A lone tryptophan sits among the leucines of a helical stretch in this target, a bacterial winged helix-turn-helix transcriptional regulator. The binder is an 82-residue minibinder with two helices.

Target sequence: MRSFDIRLDTTFGALADPTRRAILAQLALGEATVMDIARPFAMSQPAVSRHLKVLEGAGLIVRRIEGTKRPCRLVPGALDAVDDWLRQLRAGLEANYDRLDALLAAPRPN

Starting binder: SADELKEIIEKLQKIIDELQELLDELRKRKRRLEEAAGDPEVEELLEAVREWIEQVERVIEELEEAVESLEEAVEELEEAEQ

In silico complex, binder last:
């Protein structure tokens, strides 16, 4: 159960920062490397790299190896894991609704 | 593109709507469990439902803030395109 909370918290934390939202907007324009992102934002490469690690951990971007470069791209389907979490949660709650109905119908010993 | 970011926002909005429905259902069940409070088995389930309500409420709040922030980013991108 902790994994559900961790994934949602990670996704929200990744989206709550204005710099990371700006990076996502940049990546909506196309793939970019750390240097491509750092230059127009007047940011150091280590600062950009820290933001990218958070976005990658949340599954909102992916990186690939292209020679000496590691371009990043936006992954719109990253939120599919949240759909799986919602399905599992709803199914578990439906089972508890049945348990509730059975419990309320059961006779109680004195 | 701004369209890709809008797709993320739309998905988040659908998730928020589904969570609101779930929250309403949980609150109804919580009231029914409270009517039977005192039975140890009912008290155990009531505690679980309270925890799920708190979790769903927290997630909704976090997602609403993210949607608002991403909508601002889309607006900025669209203004730049004009």
């Amino acid at each position: 159960m902790r994994s559900f909370d961790i994934r949602l918290d990670t996704t929200f934390g990744a989206l709550a920062d204005p710099t990371r939202r700006a990076i996502l907007a940049q990546l909506a324009l196309g793939e970019a490397t750390v240097m491509d992102i750092a230059r127009p934002f007047a940011m150091s490469q280590p600062a950009v790299s820290r933001h990218l690690k958070v976005l990658e951990g949340a599954g909102l971007i992916v990186r690939r190896i292209e020679g000496t470069k590691r371009p990043c791209r936006l992954v719109p389907g990253a939120l599919d894991a949240v759909d799986d979490w919602l399905r599992q949660l709803r199914a578990g709650l439906e089972a508890n609704y049945d348990r509730l109905d059975a419990l309320l119908a059961a006779p109680r010993p004195n | 593109s701004a369209d890709e970011l809008k797709e993320i926002i739309e998905k988040l909005q659908k998730i928020i709507d589904e969570l609101q429905e779930l929250l309403d259902e949980l609150r109804k069940r919580k009231r029914r469990l409270e009517e039977a409070a005192g039975d140890p088995e009912v008290e155990e389930l009531l505690e679980a439902v309270r925890e799920w309500i708190e979790q769903v409420e927290r997630v909704i709040e976090e997602l609403e803030e993210a949607v608002e922030s991403l909508e601002e980013a889309v607006e900025e991108l669209e203004e730049a395109e004009q």

All structures and outcomes here are computed predictions, not measurements. Every substitution is in the binder, and each design is built on the running best and compared with it. At first that is the starting binder, which the model cannot place reliably on the target.

## Design 1

What do p.Ser1Gln and p.Asp39Ser in loops, with p.Leu33Ala in helix 1, do?

Result: Predicted binding is essentially unchanged. Gln1 only grazes target Ala28, Ala33 brushes target Leu100 and Leu104, and Ser39 finds no lasting partner. The start remains the running best.

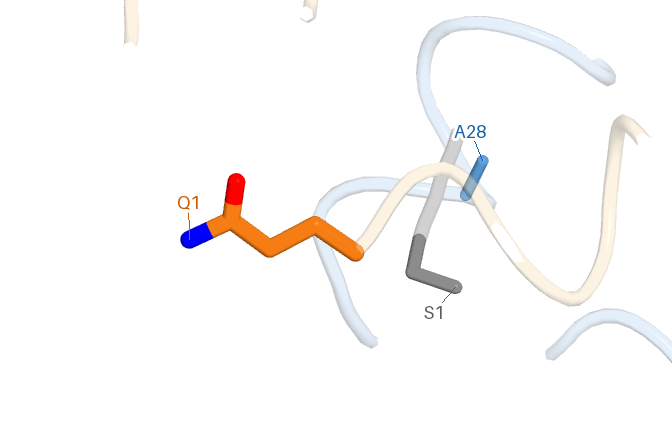
Binder p.Ser1Gln near target Ala28, with the old side chain in gray, the new in orange and target residues in blue. Each close-up shows one of several predicted models, with close polar atoms joined by dashes; the text goes by what most predictions agree on, which may be fewer bonds.

## Design 2

How does p.Ser1Gly fare with p.Lys11Gln in helix 1 and p.Gln55Ile in helix 2?

Result: The trio comes out behind in the prediction and is dropped. With neither binder reliably placed, contacts cannot explain why.

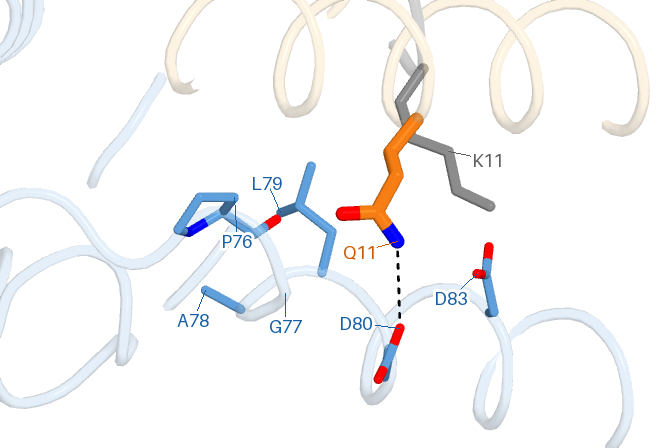
Binder p.Lys11Gln with target Leu79, Asp80 and Asp83.

## Design 3

What follows from p.Glu25Gln in helix 1, plus p.Val59Ile and p.Leu77Ile in helix 2?

Result: The prediction hardly moves. These conservative substitutions leave the binding position uncertain and are not kept.

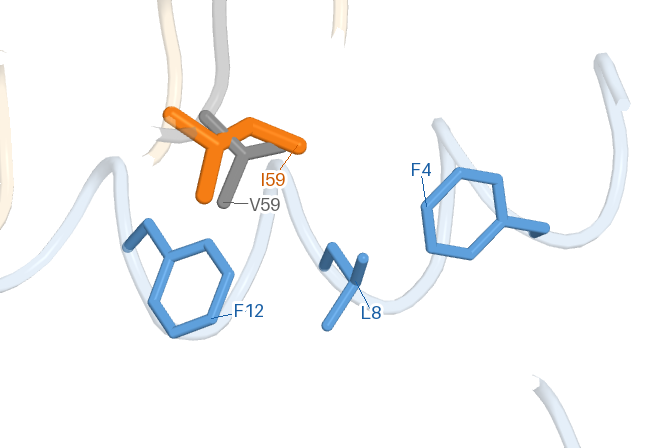
Binder p.Val59Ile with target Phe4, Leu8 and Phe12.

## Design 4

What does p.Leu22Tyr do alone in helix 1?

Result: It is expected to hurt, and is discarded. The larger aromatic side chain has no dependable interface in which to be interpreted.

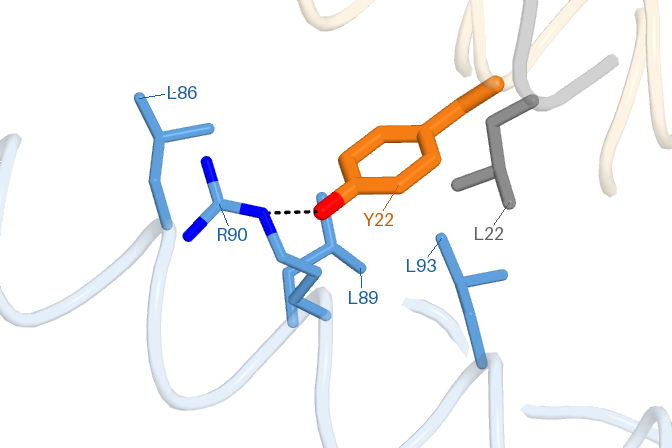
Binder p.Leu22Tyr with target Leu86, Leu89, Arg90 and Leu93.

## Design 5

How do p.Ile8Phe and p.Arg32Gln in helix 1 combine with p.Gln55Met in helix 2?

Result: They draw about level in the prediction. Despite the added hydrophobic surface, the placement stays unresolved, and the start is retained.

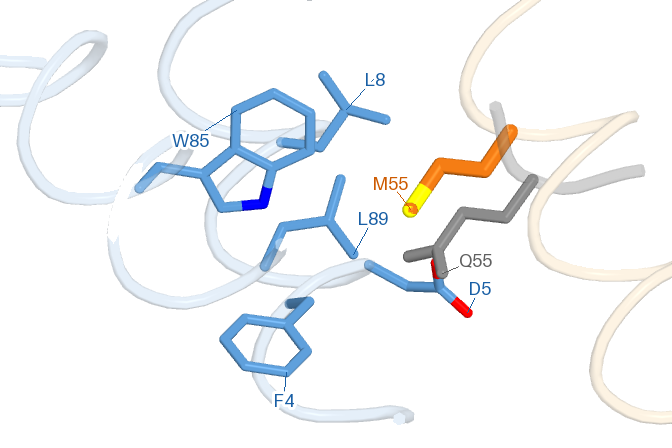
Binder p.Gln55Met with target Phe4, Leu8, Trp85 and Leu89.

## Design 6

What about p.Glu62Ile in helix 2?

Result: It is expected to make little difference. Replacing the acid with isoleucine gives a nonpolar contact with target Ala16, apparently too little to matter, and it is not adopted.

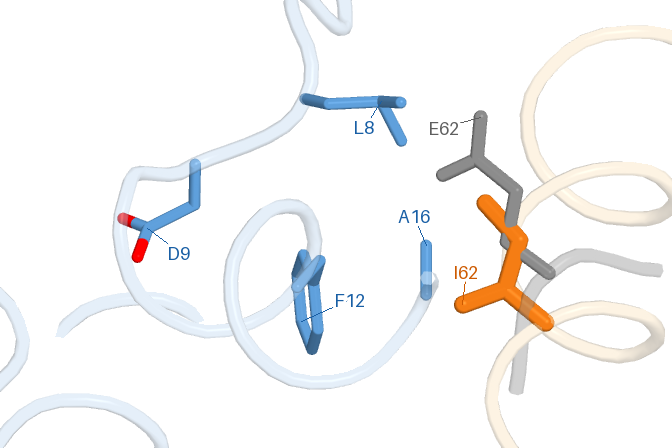
Binder p.Glu62Ile with target Phe12 and Ala16.

## Design 7

What is the effect of p.Arg29Tyr in helix 1?

Result: There is no clear predicted gain or loss. Trading a positive charge for a ring leaves the binder without a settled position, so the start stays.

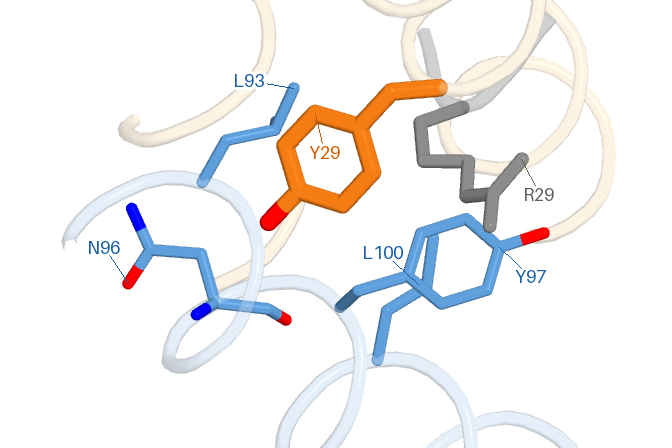
Binder p.Arg29Tyr with target Leu93, Tyr97 and Leu100.

## Design 8

How does p.Glu4Phe fare, early in helix 1?

Result: Predicted binding stays about the same. The new ring yields no trustworthy contacts and is set aside.

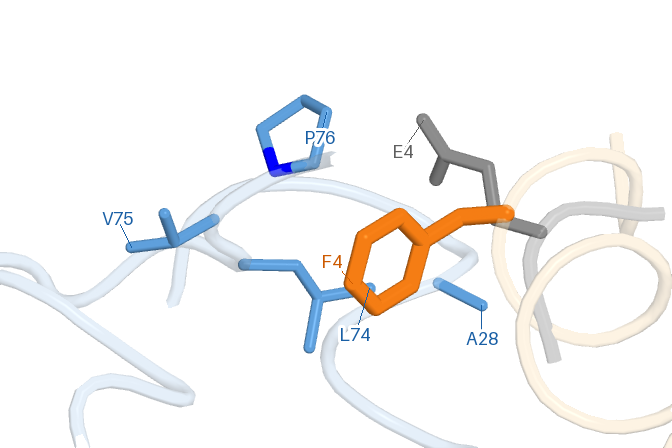
Binder p.Glu4Phe with target Ala28, Leu74 and Pro76.

## Design 9

What happens with p.Ile8Phe in helix 1, joined by p.Val59Ile and p.Leu70Phe in helix 2?

Result: This is a predicted gain, and it becomes the running best. The binder now takes a defined position. Phe8 rests against target Leu60, Leu74 and Leu79, Ile59 against target Leu8 and Phe12, and Phe70 against target Arg21, Leu24 and Ala25.

Larger hydrophobic side chains plausibly anchor both helices by covering these mostly oily patches. Phe8 and Ile59 each appeared earlier without a gain, but Phe70 is never introduced alone, so the credit belongs to the set.

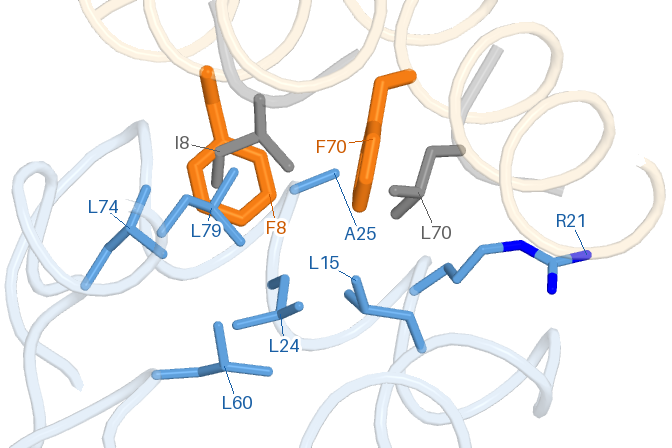
Binder p.Ile8Phe and p.Leu70Phe with target Arg21, Leu24, Leu60, Leu74 and Leu79.

## Design 10

What comes of shortening two helix 1 side chains with p.Leu12Ala and p.Glu18Asp?

Result: The model expects a weaker binder, and design 9 stays. There, Leu12 lies against target Leu79. Glu18 touches target Leu86 and makes a backbone hydrogen bond to target Arg90, though it sits near the like charge of target Asp83. The new design loses its reliable placement, perhaps because shorter side chains cannot cover the leucines.

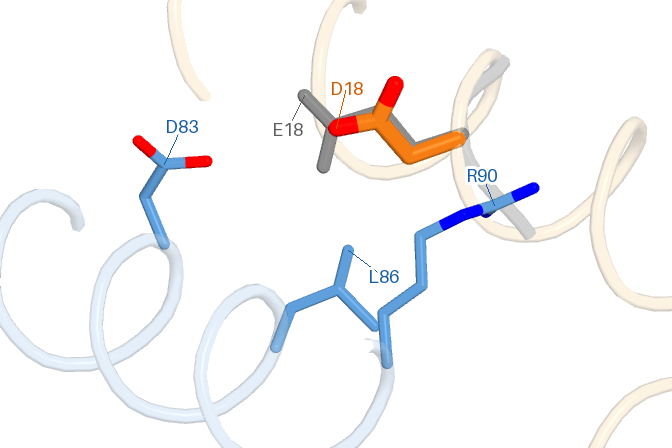
Binder p.Glu18Asp with target Asp83, Leu86 and Arg90.

## Design 11

How do p.Glu4Arg and p.Arg29Lys in helix 1 fare with p.Ala66Phe in helix 2?

Result: They bring a predicted loss and are dropped. In the running best, Arg29 leans on target Tyr97 and Leu100, Glu4 skims target Ala28, and Ala66 skims target Leu15 and Arg21. The placement now becomes uncertain. A ring at position 66 might crowd the interface, but any of the three could be responsible.

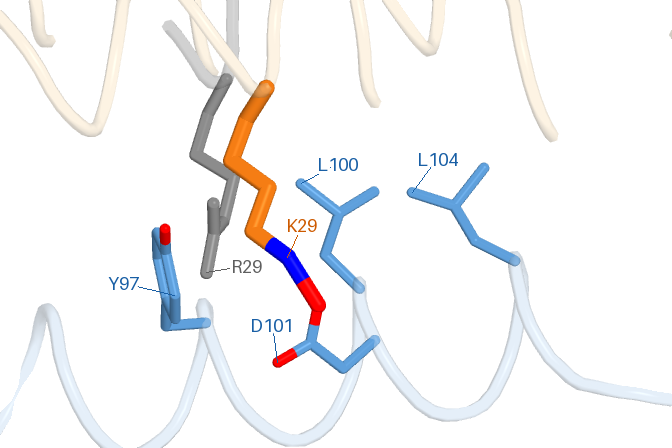
Binder p.Arg29Lys with target Tyr97, Leu100 and Asp101.

## Design 12

What does p.Glu4Ile do in helix 1?

Result: It is expected to help, and is carried forward. Where glutamate hardly reaches target Ala28, isoleucine nestles against target Leu74, a natural hydrophobic match. Binder Phe70 also gains target Leu15, and binder Glu18 is no longer close to target Asp83. Phenylalanine at position 4 made no difference in design 8, so the benefit may depend on shape or on an already anchored binder.

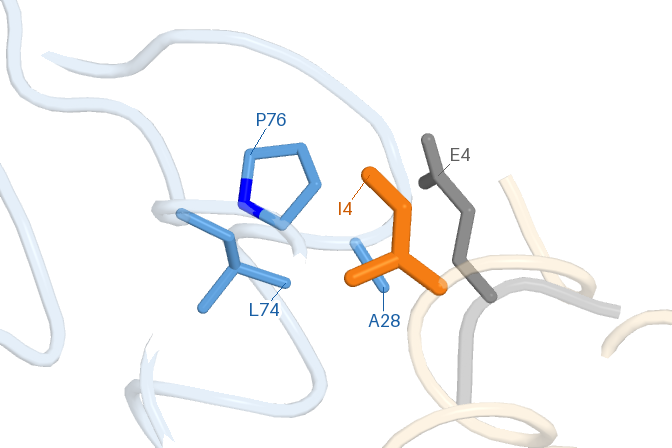
Binder p.Glu4Ile with target Ala28, Leu74 and Pro76.

## Design 13

What about p.Lys11Asn in helix 1 with p.Leu63Tyr in helix 2?

Result: The pair comes out far behind in the prediction, so design 12 stays. There, Lys11 lies along target Leu79 and forms salt bridges with target Asp80 and Asp83, while Leu63 meets target Phe12. The new design has no dependable placement. Short, neutral asparagine cannot make those bridges, and tyrosine may fit poorly, but their effects are not separated.

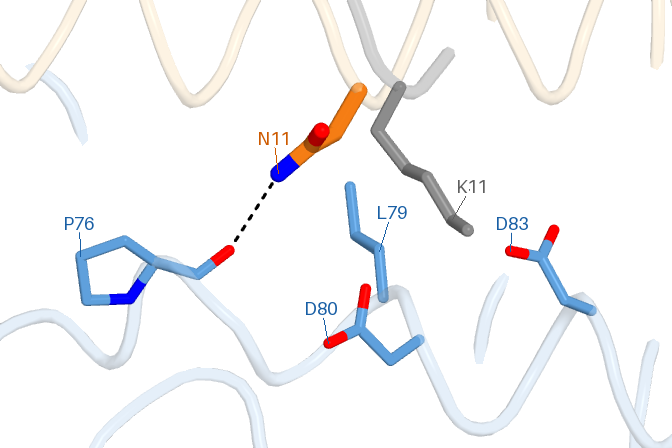
Binder p.Lys11Asn with target Leu79, Asp80 and Asp83.

## Design 14

How does p.Arg32Gln in helix 1 pair with p.Ser69Asp in helix 2?

Result: A stronger binder is expected, and both are kept. Gln32 gives up arginine's salt bridge to target Asp101 but still touches target Leu104. Asp69 keeps serine's contact with target Arg21 and turns its hydrogen bond into a salt bridge. Binder Glu21 also pairs with target Arg90. The new charge pairs may outweigh the lost one, though neither substitution is isolated.

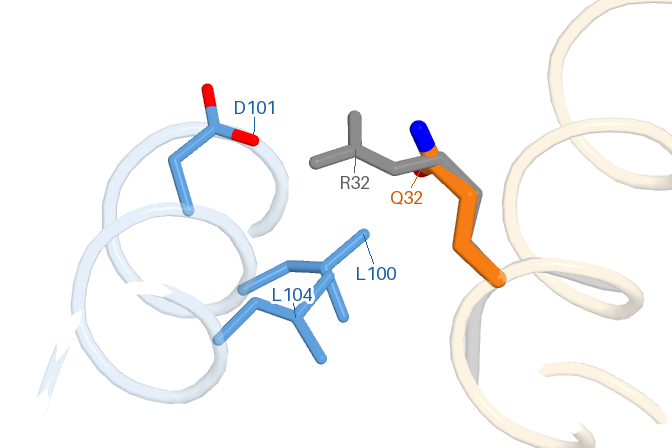
Binder p.Arg32Gln with target Leu100, Asp101 and Leu104.

## Design 15

What do p.Leu5Lys and p.Gln32Met in helix 1 do alongside p.Leu63Arg in helix 2?

Result: The predicted loss is large, and design 14 stays. There, Leu5 covers target Ala25 and Ala28, Gln32 touches target Leu104, and Leu63 meets target Phe12. The model can no longer place the binder with confidence. Putting two charges against nonpolar patches is a likely cause, since burying a charge strips away its water.

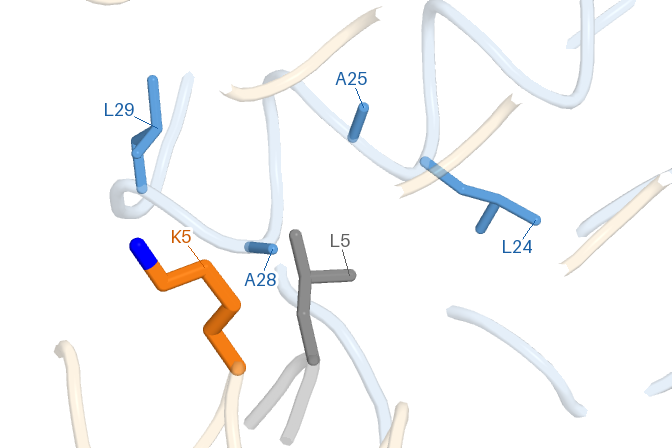
Binder p.Leu5Lys with target Leu24, Ala25, Ala28 and Leu29.

## Design 16

How does p.Lys14Gln in helix 1 fare with p.Trp52Ile and p.Leu77Ile in helix 2?

Result: The set comes out ahead in the prediction and becomes the running best. Position 14 has no steady target partner either way, and position 77 keeps target Leu29. Ile52 retains tryptophan's contacts with target Phe4 and Ile6, but loses target Ser3, Leu93 and a hydrogen bond to the Phe4 backbone.

Binder Glu62 gains target Ala16, while binder Ser1 loses its backbone hydrogen bond with target Ala28. These contacts do not readily explain the gain.

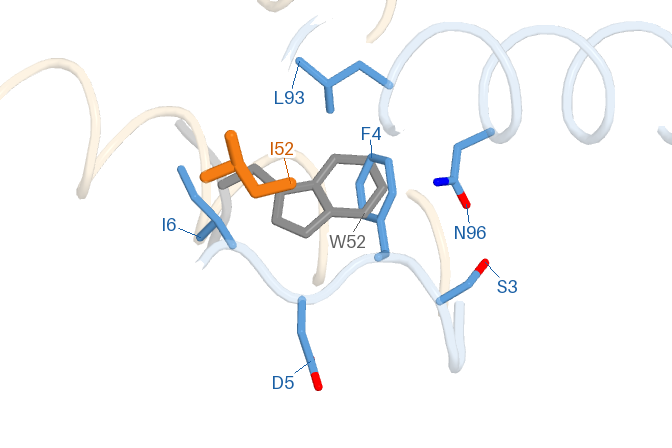
Binder p.Trp52Ile with target Ser3, Phe4, Ile6 and Leu93.

## Design 17

What happens when p.Leu22Tyr accompanies p.Leu26Ala in helix 1?

Result: Together they are expected to help, and both are carried forward. Tyr22 keeps leucine's contacts with target Leu89 and Leu93 and adds target Arg90. Ala26 gives up target Leu93 and only brushes target Tyr97.

Elsewhere, binder Ser1 regains its bond with target Ala28 and binder Leu45 meets target Arg99. Binder Glu18 and Glu21 lose their polar links to target Arg90, and binder Arg29 leaves target Leu100.

Tyr22 alone was a predicted loss in design 4. Alanine one helical turn away may make room for the ring, though the rest of the binder has changed too.

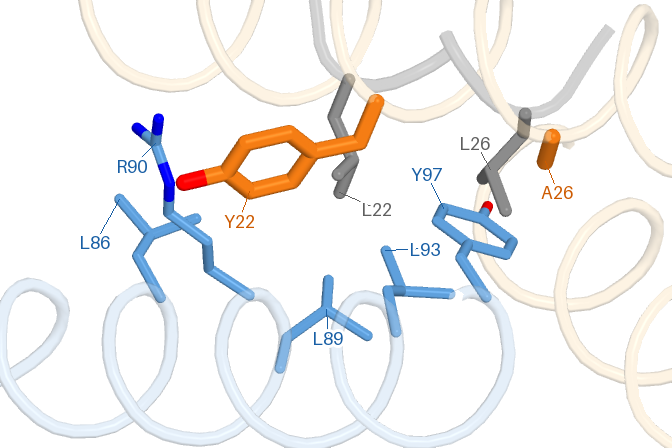
Binder p.Leu22Tyr and p.Leu26Ala with target Leu89, Arg90, Leu93 and Tyr97.

## Design 18

What does p.Arg29Lys do alone in helix 1?

Result: It falls behind in the prediction and is not kept. Arginine rests on target Tyr97 and forms a salt bridge with target Asp101. Lysine keeps Tyr97 and adds target Leu93, Asn96 and Leu100, but loses the bridge. Arginine's longer reach and broad charged tip probably suit this spot better.

Farther away, binder Ile52 gains target Leu89, but binder Ser1 parts from target Ala28, and binder Glu7 from target Pro76 and Gly77.

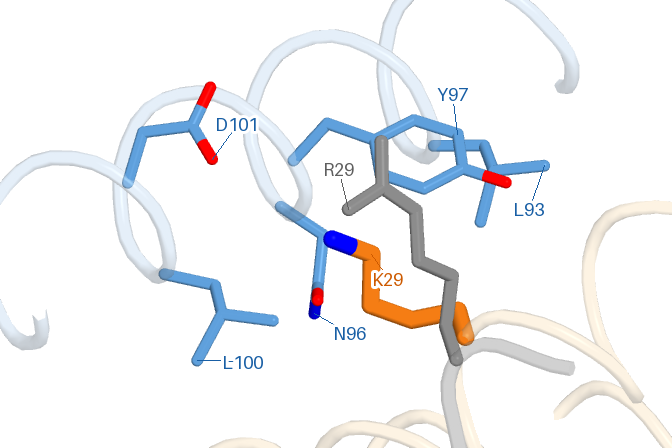
Binder p.Arg29Lys with target Leu93, Asn96, Tyr97, Leu100 and Asp101.

## Design 19

How does p.Arg29Met in helix 1 combine with p.Glu41Trp and p.Phe70Leu in helix 2?

Result: This is a predicted loss, and the running best stands. Met29 touches target Leu93, Asn96 and Tyr97, with a backbone hydrogen bond to Tyr97, but cannot pair with target Asp101. Trp41 keeps target Leu103 and replaces a salt bridge to target Arg99 with simple packing. Leu70 retains target Arg21 but loses target Leu15 and Leu24.

Binder Phe8 picks up target Leu15, among other shifts, but this apparently does not offset two lost salt bridges and a smaller anchor.

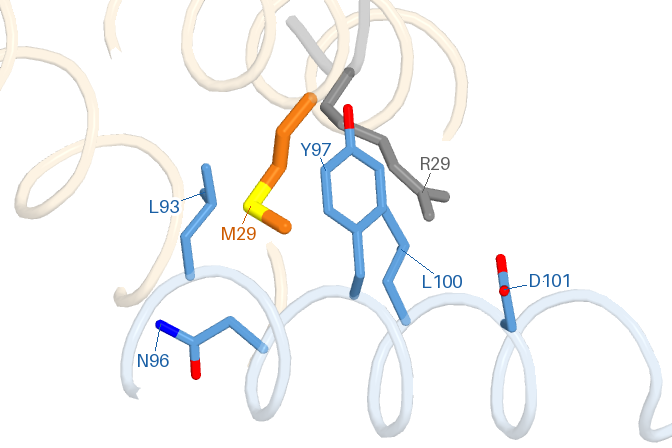
Binder p.Arg29Met with target Leu93, Asn96, Tyr97 and Asp101.

## What the predictions favor

Design 17 is the overall best, with a confidently modelled interface and a large predicted gain over the start.

Final binder: SADILKEFIEKLQQIIDELQEYLDEARKRKRQLEEAAGDPEVEELLEAVREIIEQVERIIEELEEAVEDFEEAVEEIEEAEQ

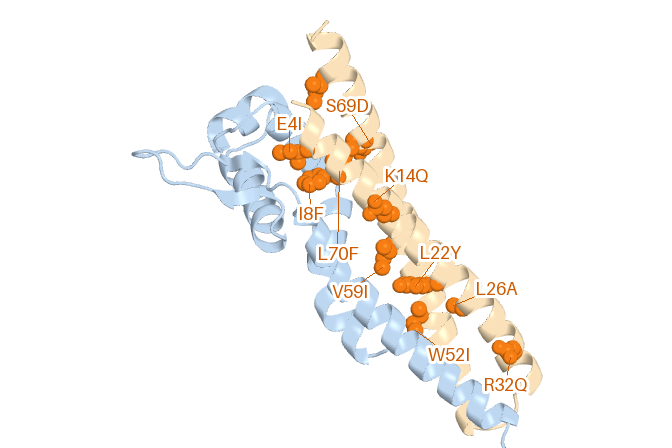
The final complex, with the target pale blue, the binder pale orange and side chains that differ from the start as orange spheres.

The predictions favor a long hydrophobic face across both binder helices. In helix 1, Ile4 covers target Leu74 and Pro76, Leu5 covers target Ala25 and Ala28, and Phe8 and Leu12 share target Leu79. Ile15 and Leu19 continue along target Val82, Trp85 and Leu86. Tyr22, with a small neighbor at position 26, meets target Leu89, Arg90 and Leu93. In helix 2, Ile59 and Leu63 share target Phe12, and Phe70 spans target Leu15, Arg21 and Leu24.

Around that face, the model favors complementary charges. Binder Lys11 pairs with target Asp80 and Asp83, and binder Arg29 with target Asp101. Binder Glu41 and Glu44 face target Arg99, while binder Glu65 and Asp69 face target Arg21.

The predictions argue against replacing binder Arg29 with lysine. Less certainly, because these substitutions came in groups, they disfavor charges at binder positions 5 and 63, smaller side chains at 12, 18 and 70, added bulk at 63 and 66, and removing the charge at 11 or 41.